# Reading a nanobody interface on the endonuclease VapC

The nanobody studied here covers a patch of helices and loops on the tRNA(fMet)-specific endonuclease VapC. This surface combines aromatic and aliphatic side chains with exposed backbone and several charged groups.

Target sequence: MKTSGDAAFLIDTYAWVEYFIGSKRGEKVKKIIEDENNTILTPECCLAEIKGWAIRENVDFEELYSITRKVSDIRCILTRDWLDAATIRSELRKTKKGFGMMDALIIAQQKRTACKVVSGDPHFEHLKDVIFI

Starting nanobody: EVQLVESGGGLVQPGRSLTLSCAASGFFILVFVMGWYRQAPGKQRELVAAINNGNTKYADSVKGRFTISRDNAKNSIYLQMNSLRPEDTALYYCAASHPANPGDPLYWGQGTQVTVSS

Predicted starting complex, target first:
Amino acid sequence: MKTSGDAAFLIDTYAWVEYFIGSKRGEKVKKIIEDENNTILTPECCLAEIKGWAIRENVDFEELYSITRKVSDIRCILTRDWLDAATIRSELRKTKKGFGMMDALIIAQQKRTACKVVSGDPHFEHLKDVIFI
Amino acid sequence: EVQLVESGGGLVQPGRSLTLSCAASGFFILVFVMGWYRQAPGKQRELVAAINNGNTKYADSVKGRFTISRDNAKNSIYLQMNSLRPEDTALYYCAASHPANPGDPLYWGQGTQVTVSS
């Protein structure tokens, strides 16, 4: 079954933080998250990064977690995602020095779920199926 | 769109109380140091009260009379002003700062006027 207007978006840590603080880049994220036709996904690994940010900023992570769970579906990382990420990282490092495993993992998840990544991380700029904020 | 909208200002007699409210939209106040500032005619804008994750700070001139509070569910902060004096007359602003730069607010409201006179 196919529904017109439905789209799925994988929101990474960069995009989540911009959304929380209400930056100009965060306004783009807000429009995506708050469109009821969109399916919003959060990579499970991004929760750890959000918690790290909250600790550094002296922010209550449980409130951020509550918001994230309310507006998105938190997706587990599969063994195949890790294995696919290794292949993706190896290929991208031919032209992108220092491309990390975490970023490759996000791409692996994006491909498996047929969604777009929302991020402002420079590593994602110019990649296919990325909404660079 | 980021907005901070103050309300609750007005003209009151000395010794009376007022509650100011500030509703935030476009960001989550829980990730910021939230504060009330005021500017009297001919004076520099000054911090009145600030709140960050349960910790509060007050200007000496209002300590014991004013109370800042916040409600994260309503994305709002409040300033309870008791025992008002003529010198509290000012334009009161709601402001948000990153915790790393608490003295340099990123977002400001338009202000609400408080006038204390007989």
């Amino acid at each position: 079954m196919k529904t017109s207007g439905d789209a799925a978006f994988l929101i990474d840590t960069y995009a989540w933080v911009e959304y929380f603080i209400g930056s100009k880049r965060g306004e783009k994220v807000k429009k995506i998250i708050e469109d009821e036709n969109n399916t919003i996904l959060t990579p499970e690994c991004c929760l750890a990064e959000i918690k790290g940010w909250a600790i550094r900023e002296n922010v209550d992570f449980e409130e951020l977690y509550s918001i994230t769970r309310k507006v998105s579906d938190i997706r587990c990382i599969l063994t195949r995602d890790w294995l696919d990420a290794a292949t993706i990282r190896s290929e991208l490092r031919k032209t992108k020095k220092g491309f990390g495993m975490m970023d490759a993992l996000i791409i692996a998840q994006q491909k498996r779920t047929a969604c777009k990544v929302v991020s402002g991380d420079p590593h994602f700029e110019h990649l296919k199926d990325v909404i660079f904020i | 769109e980021v907005q901070l909208v103050e309300s609750g200002g007005g003209l009151v007699q000395p010794g009376r109380s007022l509650t100011l409210s500030c509703a935030a939209s476009g960001f989550f106040i829980l990730v910021f140091v939230m504060g009330w500032y005021r500017q009297a005619p001919g004076k520099q804008r000054e911090l009145v009260a600030a709140i960050n994750n349960g910790n509060t700070k007050y200007a000496d001139s209002v300590k014991g009379r004013f109370t800042i509070s916040r409600d994260n569910a309503k994305n709002s902060i409040y300033l309870q002003m008791n025992s008002l004096r003529p010198e509290d007359t000012a334009l009161y602003y709601c402001a948000a700062s990153h915790p790393a730069n608490p003295g340099d607010p990123l977002y400001w409201g338009q202000g609400t006027q408080v006038t204390v006179s007989s």

At the start, the binder's CDR1 loop lies against target Tyr19, Phe20, Ile21 and Trp53, with CDR3 and framework residues touching nearby. Numbering is sequential along each chain and follows no antibody scheme. Every structure and effect described here is computed, and none has been checked by experiment.

## Variant 1: L30Y and V31S

In CDR1, binder Leu30 rests against target Glu63 and Leu64, while binder Val31 sits among target Phe20, Ile21, Trp53 and Val59. With both substitutions, predicted affinity falls sharply, and no reliable pose emerges. Tyrosine may be too bulky, or serine too polar for its surroundings, but the pair cannot separate these explanations.

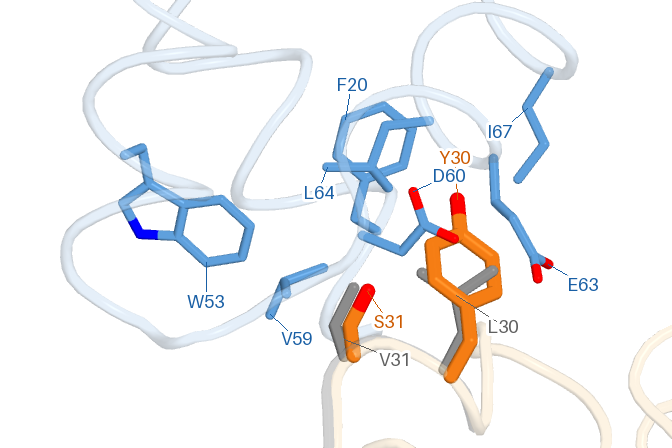
L30Y and V31S are laid onto the earlier pose, with old side chains gray, new ones orange and target residues, including Phe20, Trp53 and Glu63, blue. Throughout, dashed lines are the polar contacts of just the one model drawn; a bond that most other predictions lack is treated as absent in the text.

## Variant 2: V31I

This substitution adds one carbon to binder Val31, in the hydrophobic cluster around target Phe20 and Trp53. By the model, the variant is far less likely to bind than the start, and its placement is uncertain. Isoleucine keeps valine's nonpolar character, so lack of room is the likely cause.

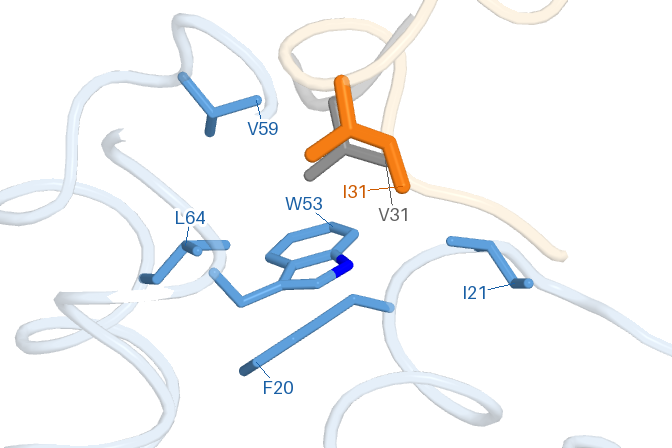
V31I is shown with target Phe20, Ile21, Trp53 and Val59.

## Variant 3: F27Y

Binder Phe27, in CDR1, leans on target Ile21, and tyrosine adds a hydroxyl to its ring. Predicted affinity drops steeply, leaving no trustworthy complex to inspect. One possibility is that the hydroxyl must shed water without finding a hydrogen-bond partner.

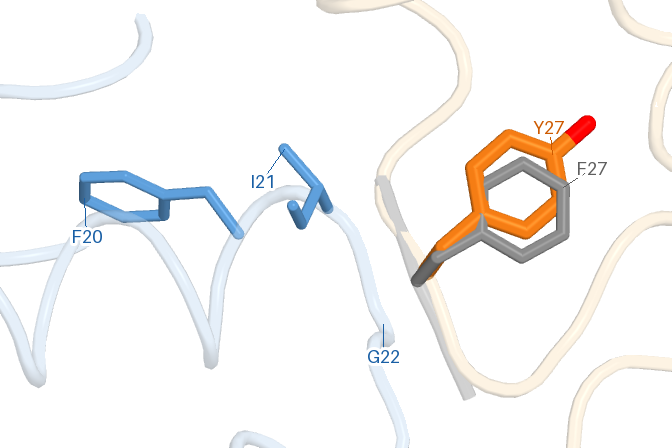
F27Y appears beside target Phe20, Ile21 and Gly22.

## Variant 4: L30V

Valine shortens binder Leu30, which touches target Glu63 and Leu64. Predicted affinity rises, and this variant becomes the running best. Of those two contacts, Val30 keeps only Glu63. The contacts do not explain the gain, although a compact side chain may fit more easily against this helix.

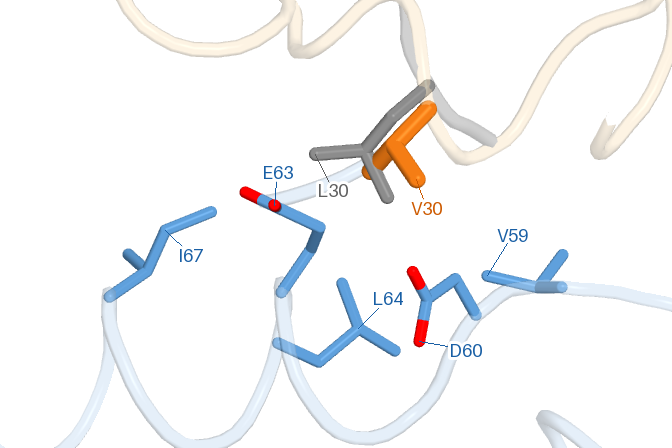
L30V is drawn with target Glu63, Leu64 and their neighbours.

## Variant 5: F28P and F32H

Binder Phe28 nestles against target Tyr19, Phe20 and Ile67, and its backbone hydrogen-bonds to that of Phe20. Binder Phe32, also in CDR1, touches target Ile21. Replacing both makes binding much less likely in the model, with no dependable pose. Proline removes a ring's broad surface and a backbone NH, while histidine adds polarity, so either could be responsible.

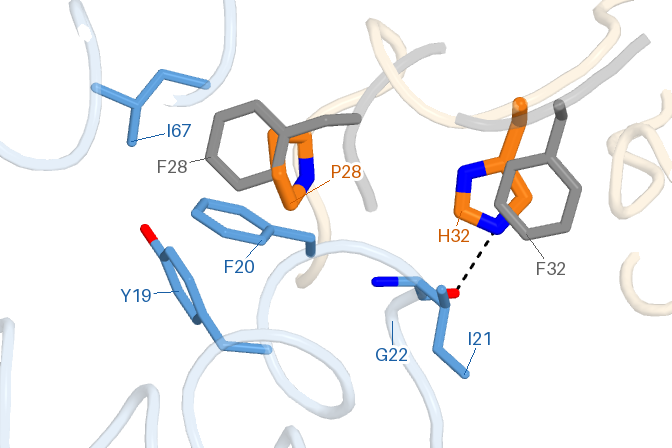
F28P and F32H are shown with target Tyr19, Phe20, Ile21 and Ile67.

## Variant 6: F27T

In the running best, binder Phe27 only grazes target Phe20, Ile21 and Gly22. With threonine there, predicted affinity falls heavily and the nanobody cannot be placed reliably. Taken with F27Y, this suggests that the plain phenyl ring matters, perhaps by supporting the shape of CDR1.

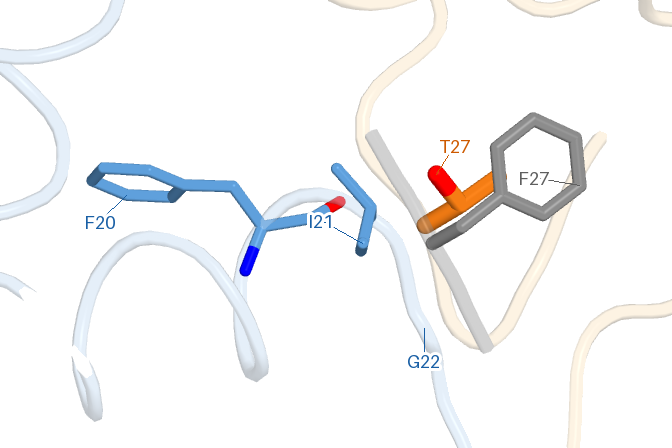
F27T is laid onto the earlier pose near target Phe20, Ile21 and Gly22.

## Variant 7: F28M and V31W

Methionine replaces binder Phe28 against target Tyr19, Phe20 and Ile67, and tryptophan replaces binder Val31 beside target Trp53 and Val59. The model finds this variant far less likely to bind and offers no firm pose. Crowding by tryptophan would agree with V31I, though losing the phenyl ring may also contribute.

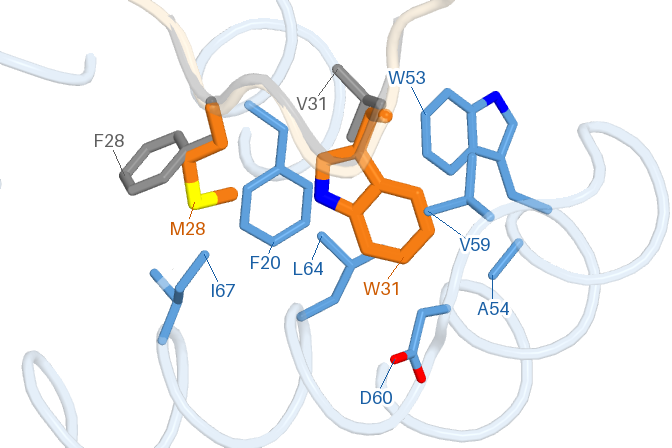
F28M and V31W are overlaid on the earlier pose with target Phe20, Trp53, Val59 and Ile67.

## Variant 8: V31A

Alanine trims binder Val31 where it meets target Phe20, Ile21, Trp53 and Val59. Predicted affinity is about unchanged, and the running best keeps valine. Ala31 just brushes those residues, while binder Pro99 gains a contact with target Glu57 that may compensate. The site seems to tolerate shrinking better than growth.

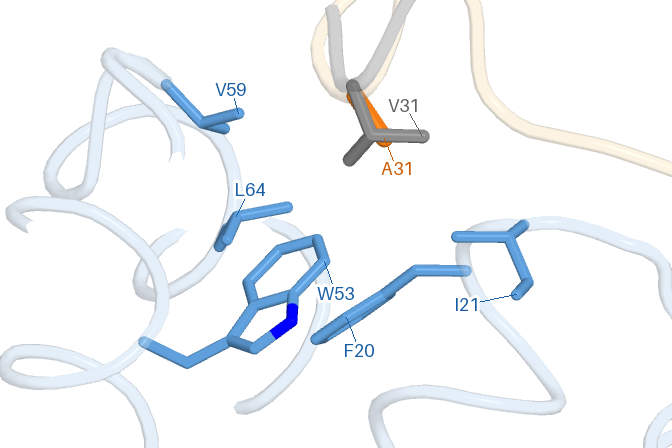
V31A appears among target Phe20, Ile21, Trp53 and Val59.

## Variant 9: F28I

Isoleucine replaces the ring that binder Phe28 sets against target Tyr19, Phe20 and Ile67. A large fall in predicted affinity follows, with no convincing placement. Hydrophobicity alone appears insufficient: a branched side chain probably cannot reproduce the ring's reach and flat face.

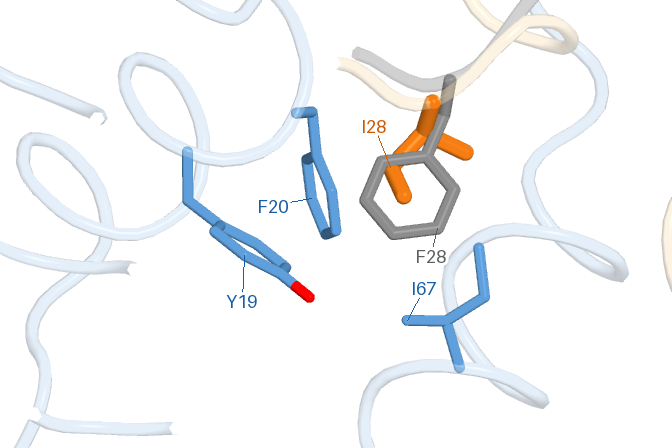
F28I is shown with target Tyr19, Phe20 and Ile67.

## Variant 10: N52G and A100R

Binder Asn52, in CDR2, lightly touches target Asn58, and binder Ala100, in CDR3, has no consistent partner. Together the substitutions raise predicted affinity, and both carry forward. Gly52 makes no lasting contact, but Arg100 lies against target Glu57 and forms a salt bridge with it, despite the nearby positive charge of target Arg56. Binder Val2 also gains contact with target Gly22. The salt bridge is a plausible cause, but neither substitution is tested alone.

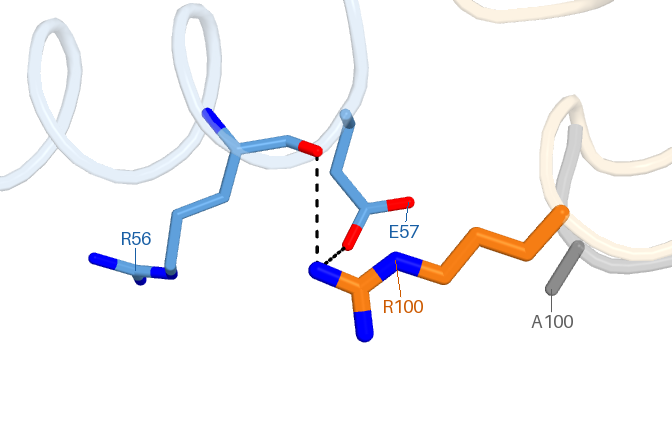
A100R is drawn with target Arg56 and Glu57.

## Variant 11: V30N

Binder Val30, resting on target Glu63, becomes a polar asparagine. Predicted affinity falls far below that of the running best. Asn30 still touches Glu63, so the contacts leave the loss unexplained. Together with L30V, the result suggests a preference for a small, nonpolar side chain.

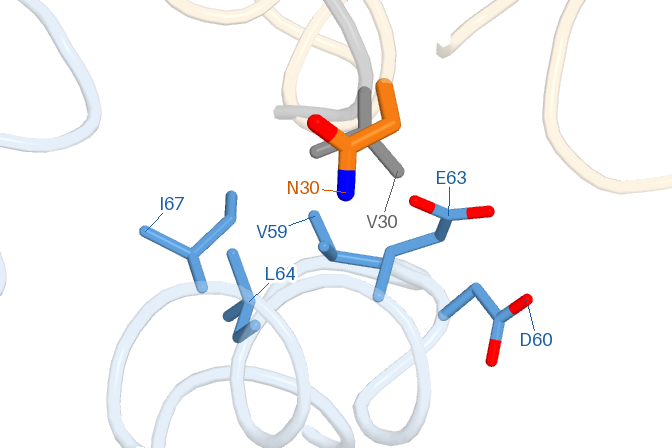
V30N appears with target Asp60, Glu63 and Leu64.

## Variant 12: N53Q and R100Q

In CDR2, binder Asn53 touches target Asn58 and Asp60 and hydrogen-bonds to the Asn58 backbone, while binder Arg100 pairs with target Glu57. With glutamine at both positions, the design is less likely to bind, by the model. Gln53 touches target Asn58 and Val59 without the hydrogen bond, and Gln100 only skims target Arg56 and Glu57. Either lost polar interaction could account for the decline.

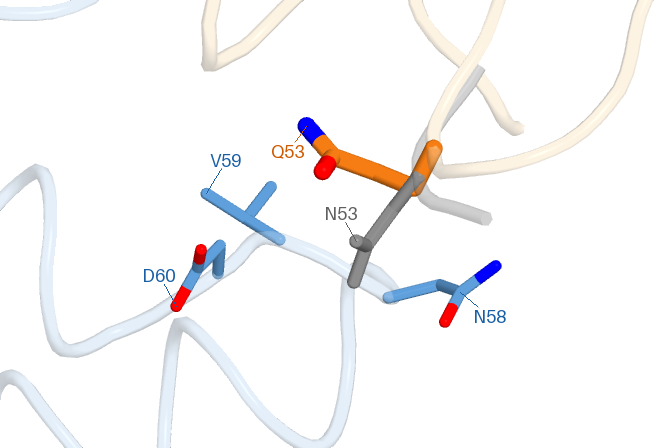
N53Q is shown with target Asn58, Val59 and Asp60.

## Variant 13: H98R

Binder His98, in CDR3, has no steady hold on the target. With arginine in its place, predicted affinity rises, giving a new running best. Arg98 lies along target Ile21 and Trp53 and forms a salt bridge with target Glu57, while binder Val31 gains contact with target Leu64. Arginine probably suits this boundary because its long stem covers nonpolar surface while its charged tip reaches the acid.

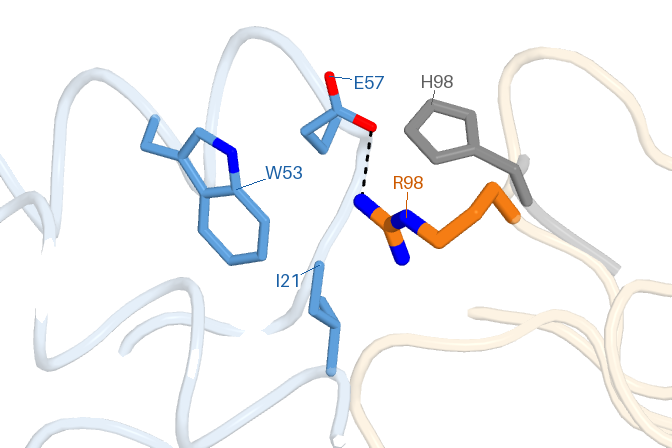
H98R is drawn with target Ile21, Trp53 and Glu57.

## Variant 14: R98A

Alanine truncates binder Arg98, which spans target Ile21, Trp53 and Glu57. Predicted affinity falls. Ala98 has no regular target partner, and binder Val31 loses target Leu64. This supports the inference that arginine's reach and charge are useful here, without distinguishing between them.

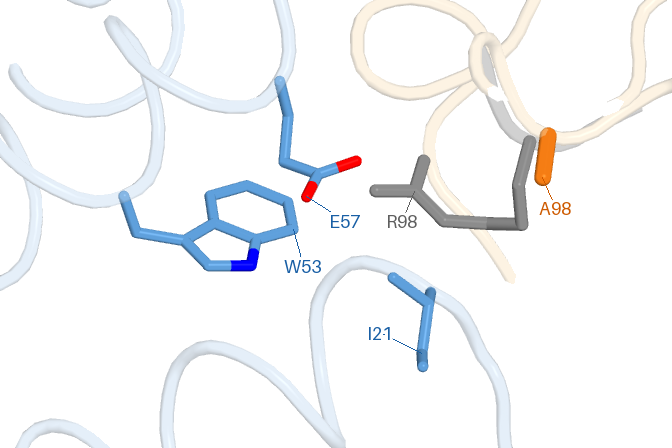
R98A appears beside target Ile21, Trp53 and Glu57.

## Variant 15: Y107Q

Binder Tyr107, in CDR3, hydrogen-bonds to the backbone of target Ile21 and Gly22. The model makes the glutamine variant less likely to bind. Gln107 holds no stable contact, and binder Val2, Val31 and Arg98 lose target Gly22, Leu64 and Ile21, respectively. Tyrosine's rigid ring may position its hydroxyl in a way that shorter, flexible glutamine cannot match.

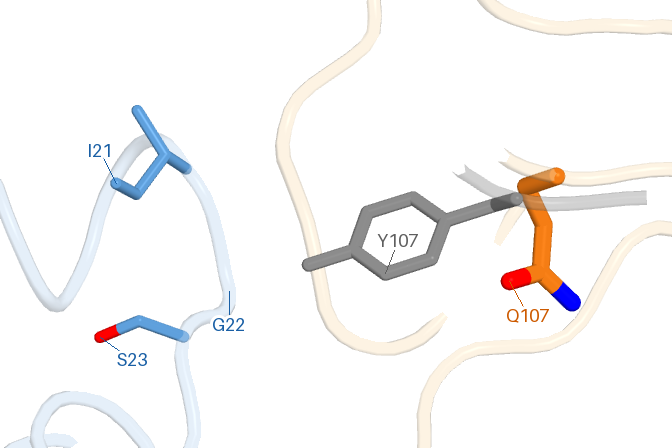
Y107Q is shown with target Ile21, Gly22 and Ser23.

## Variant 16: F32L

Leucine replaces binder Phe32, whose ring meets target Ile21. Predicted affinity falls sharply. Leu32 no longer engages the target, binder Arg98 loses both its Ile21 contact and its salt bridge to target Glu57, and binder Val31 loses target Leu64. The ring probably helps organize its neighbours as well as covering Ile21.

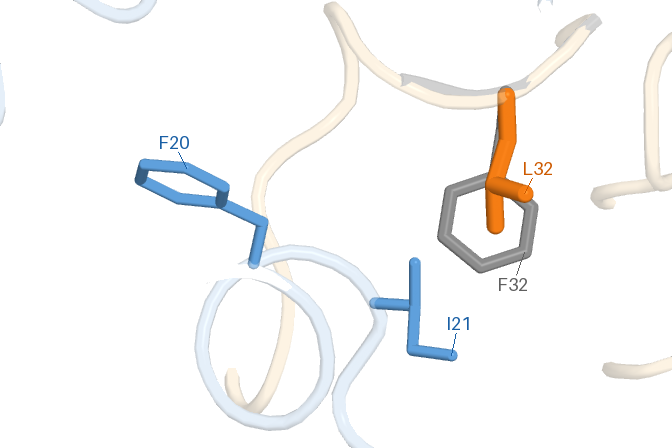
F32L is drawn with target Phe20 and Ile21.

## Variant 17: G26L

Binder Gly26, in CDR1, makes glancing contact with target Gly22 and Lys30. Giving it a leucine side chain lowers predicted affinity. Leu26 merely grazes target Tyr19, Gly22 and Glu27, while binder Val2, Val31 and Arg98 lose the same contacts as with Y107Q. Added bulk or reduced backbone freedom may shift the loop.

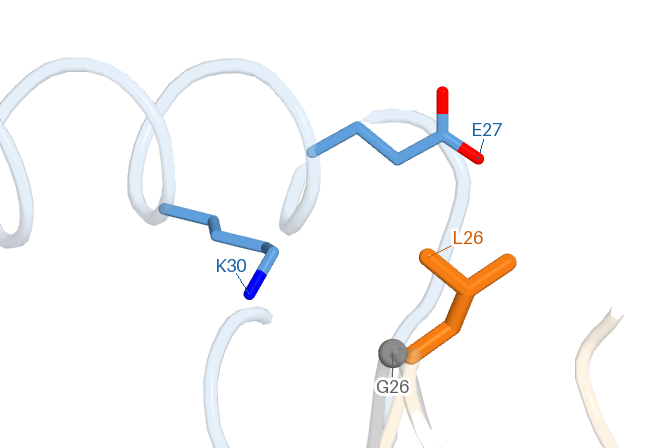
G26L appears with target Glu27 and Lys30.

## Variant 18: F28P

Proline, now on its own, replaces binder Phe28, which touches target Tyr19, Phe20 and Ile67 and shares a backbone hydrogen bond with Phe20. Binding becomes far less likely by the model, and no reliable pose remains. This substitution could therefore have sufficed for the loss in variant 5. Proline lacks both the aromatic face and a backbone NH, and it may distort the loop.

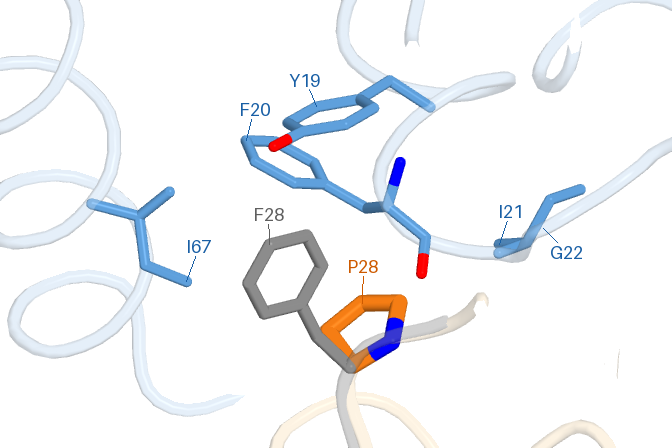
F28P is laid onto the earlier pose near target Tyr19, Phe20 and Ile67.

## The final design and what VapC asks of a binder

The overall best is variant 13, which carries L30V, N52G, H98R and A100R. Its predicted affinity is far above that of the start, and its interface is modelled with confidence.

Final nanobody: EVQLVESGGGLVQPGRSLTLSCAASGFFIVVFVMGWYRQAPGKQRELVAAIGNGNTKYADSVKGRFTISRDNAKNSIYLQMNSLRPEDTALYYCAASRPRNPGDPLYWGQGTQVTVSS

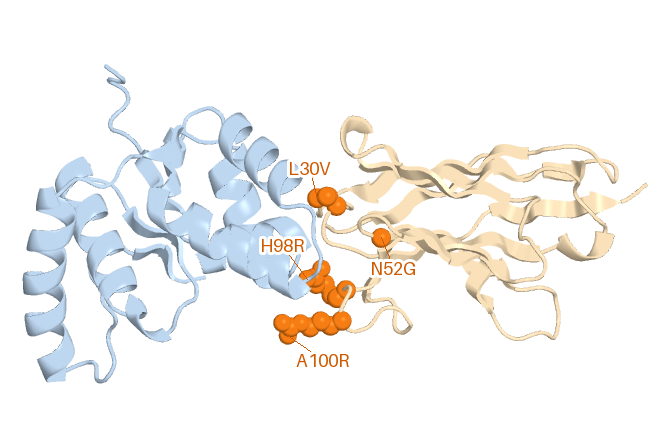
The final complex shows the target in pale blue and the binder in pale orange, with side chains that differ from the start as orange spheres.

The predictions favor a closely fitted, nonpolar CDR1 over the patch around target Phe20, Ile21 and Trp53. On the binder, that means phenylalanine at 27, 28 and 32, valine at 30, valine or alanine at 31, and glycine at 26.

Around this core, they favor binder Tyr107 hydrogen-bonding to the target backbone and binder Arg98 reaching target Glu57. Binder Arg100 and Asn53 also appear useful, though the evidence comes only from paired substitutions. In the framework, Val2 touches target Gly22 and Asn72 hydrogen-bonds to target Glu63, but neither is varied.

The predictions argue against added bulk at binder positions 26 and 31, a polar residue at 30, and trimming Arg98 or Tyr107. They weigh heavily against replacing the CDR1 phenylalanines, even with residues that look chemically similar.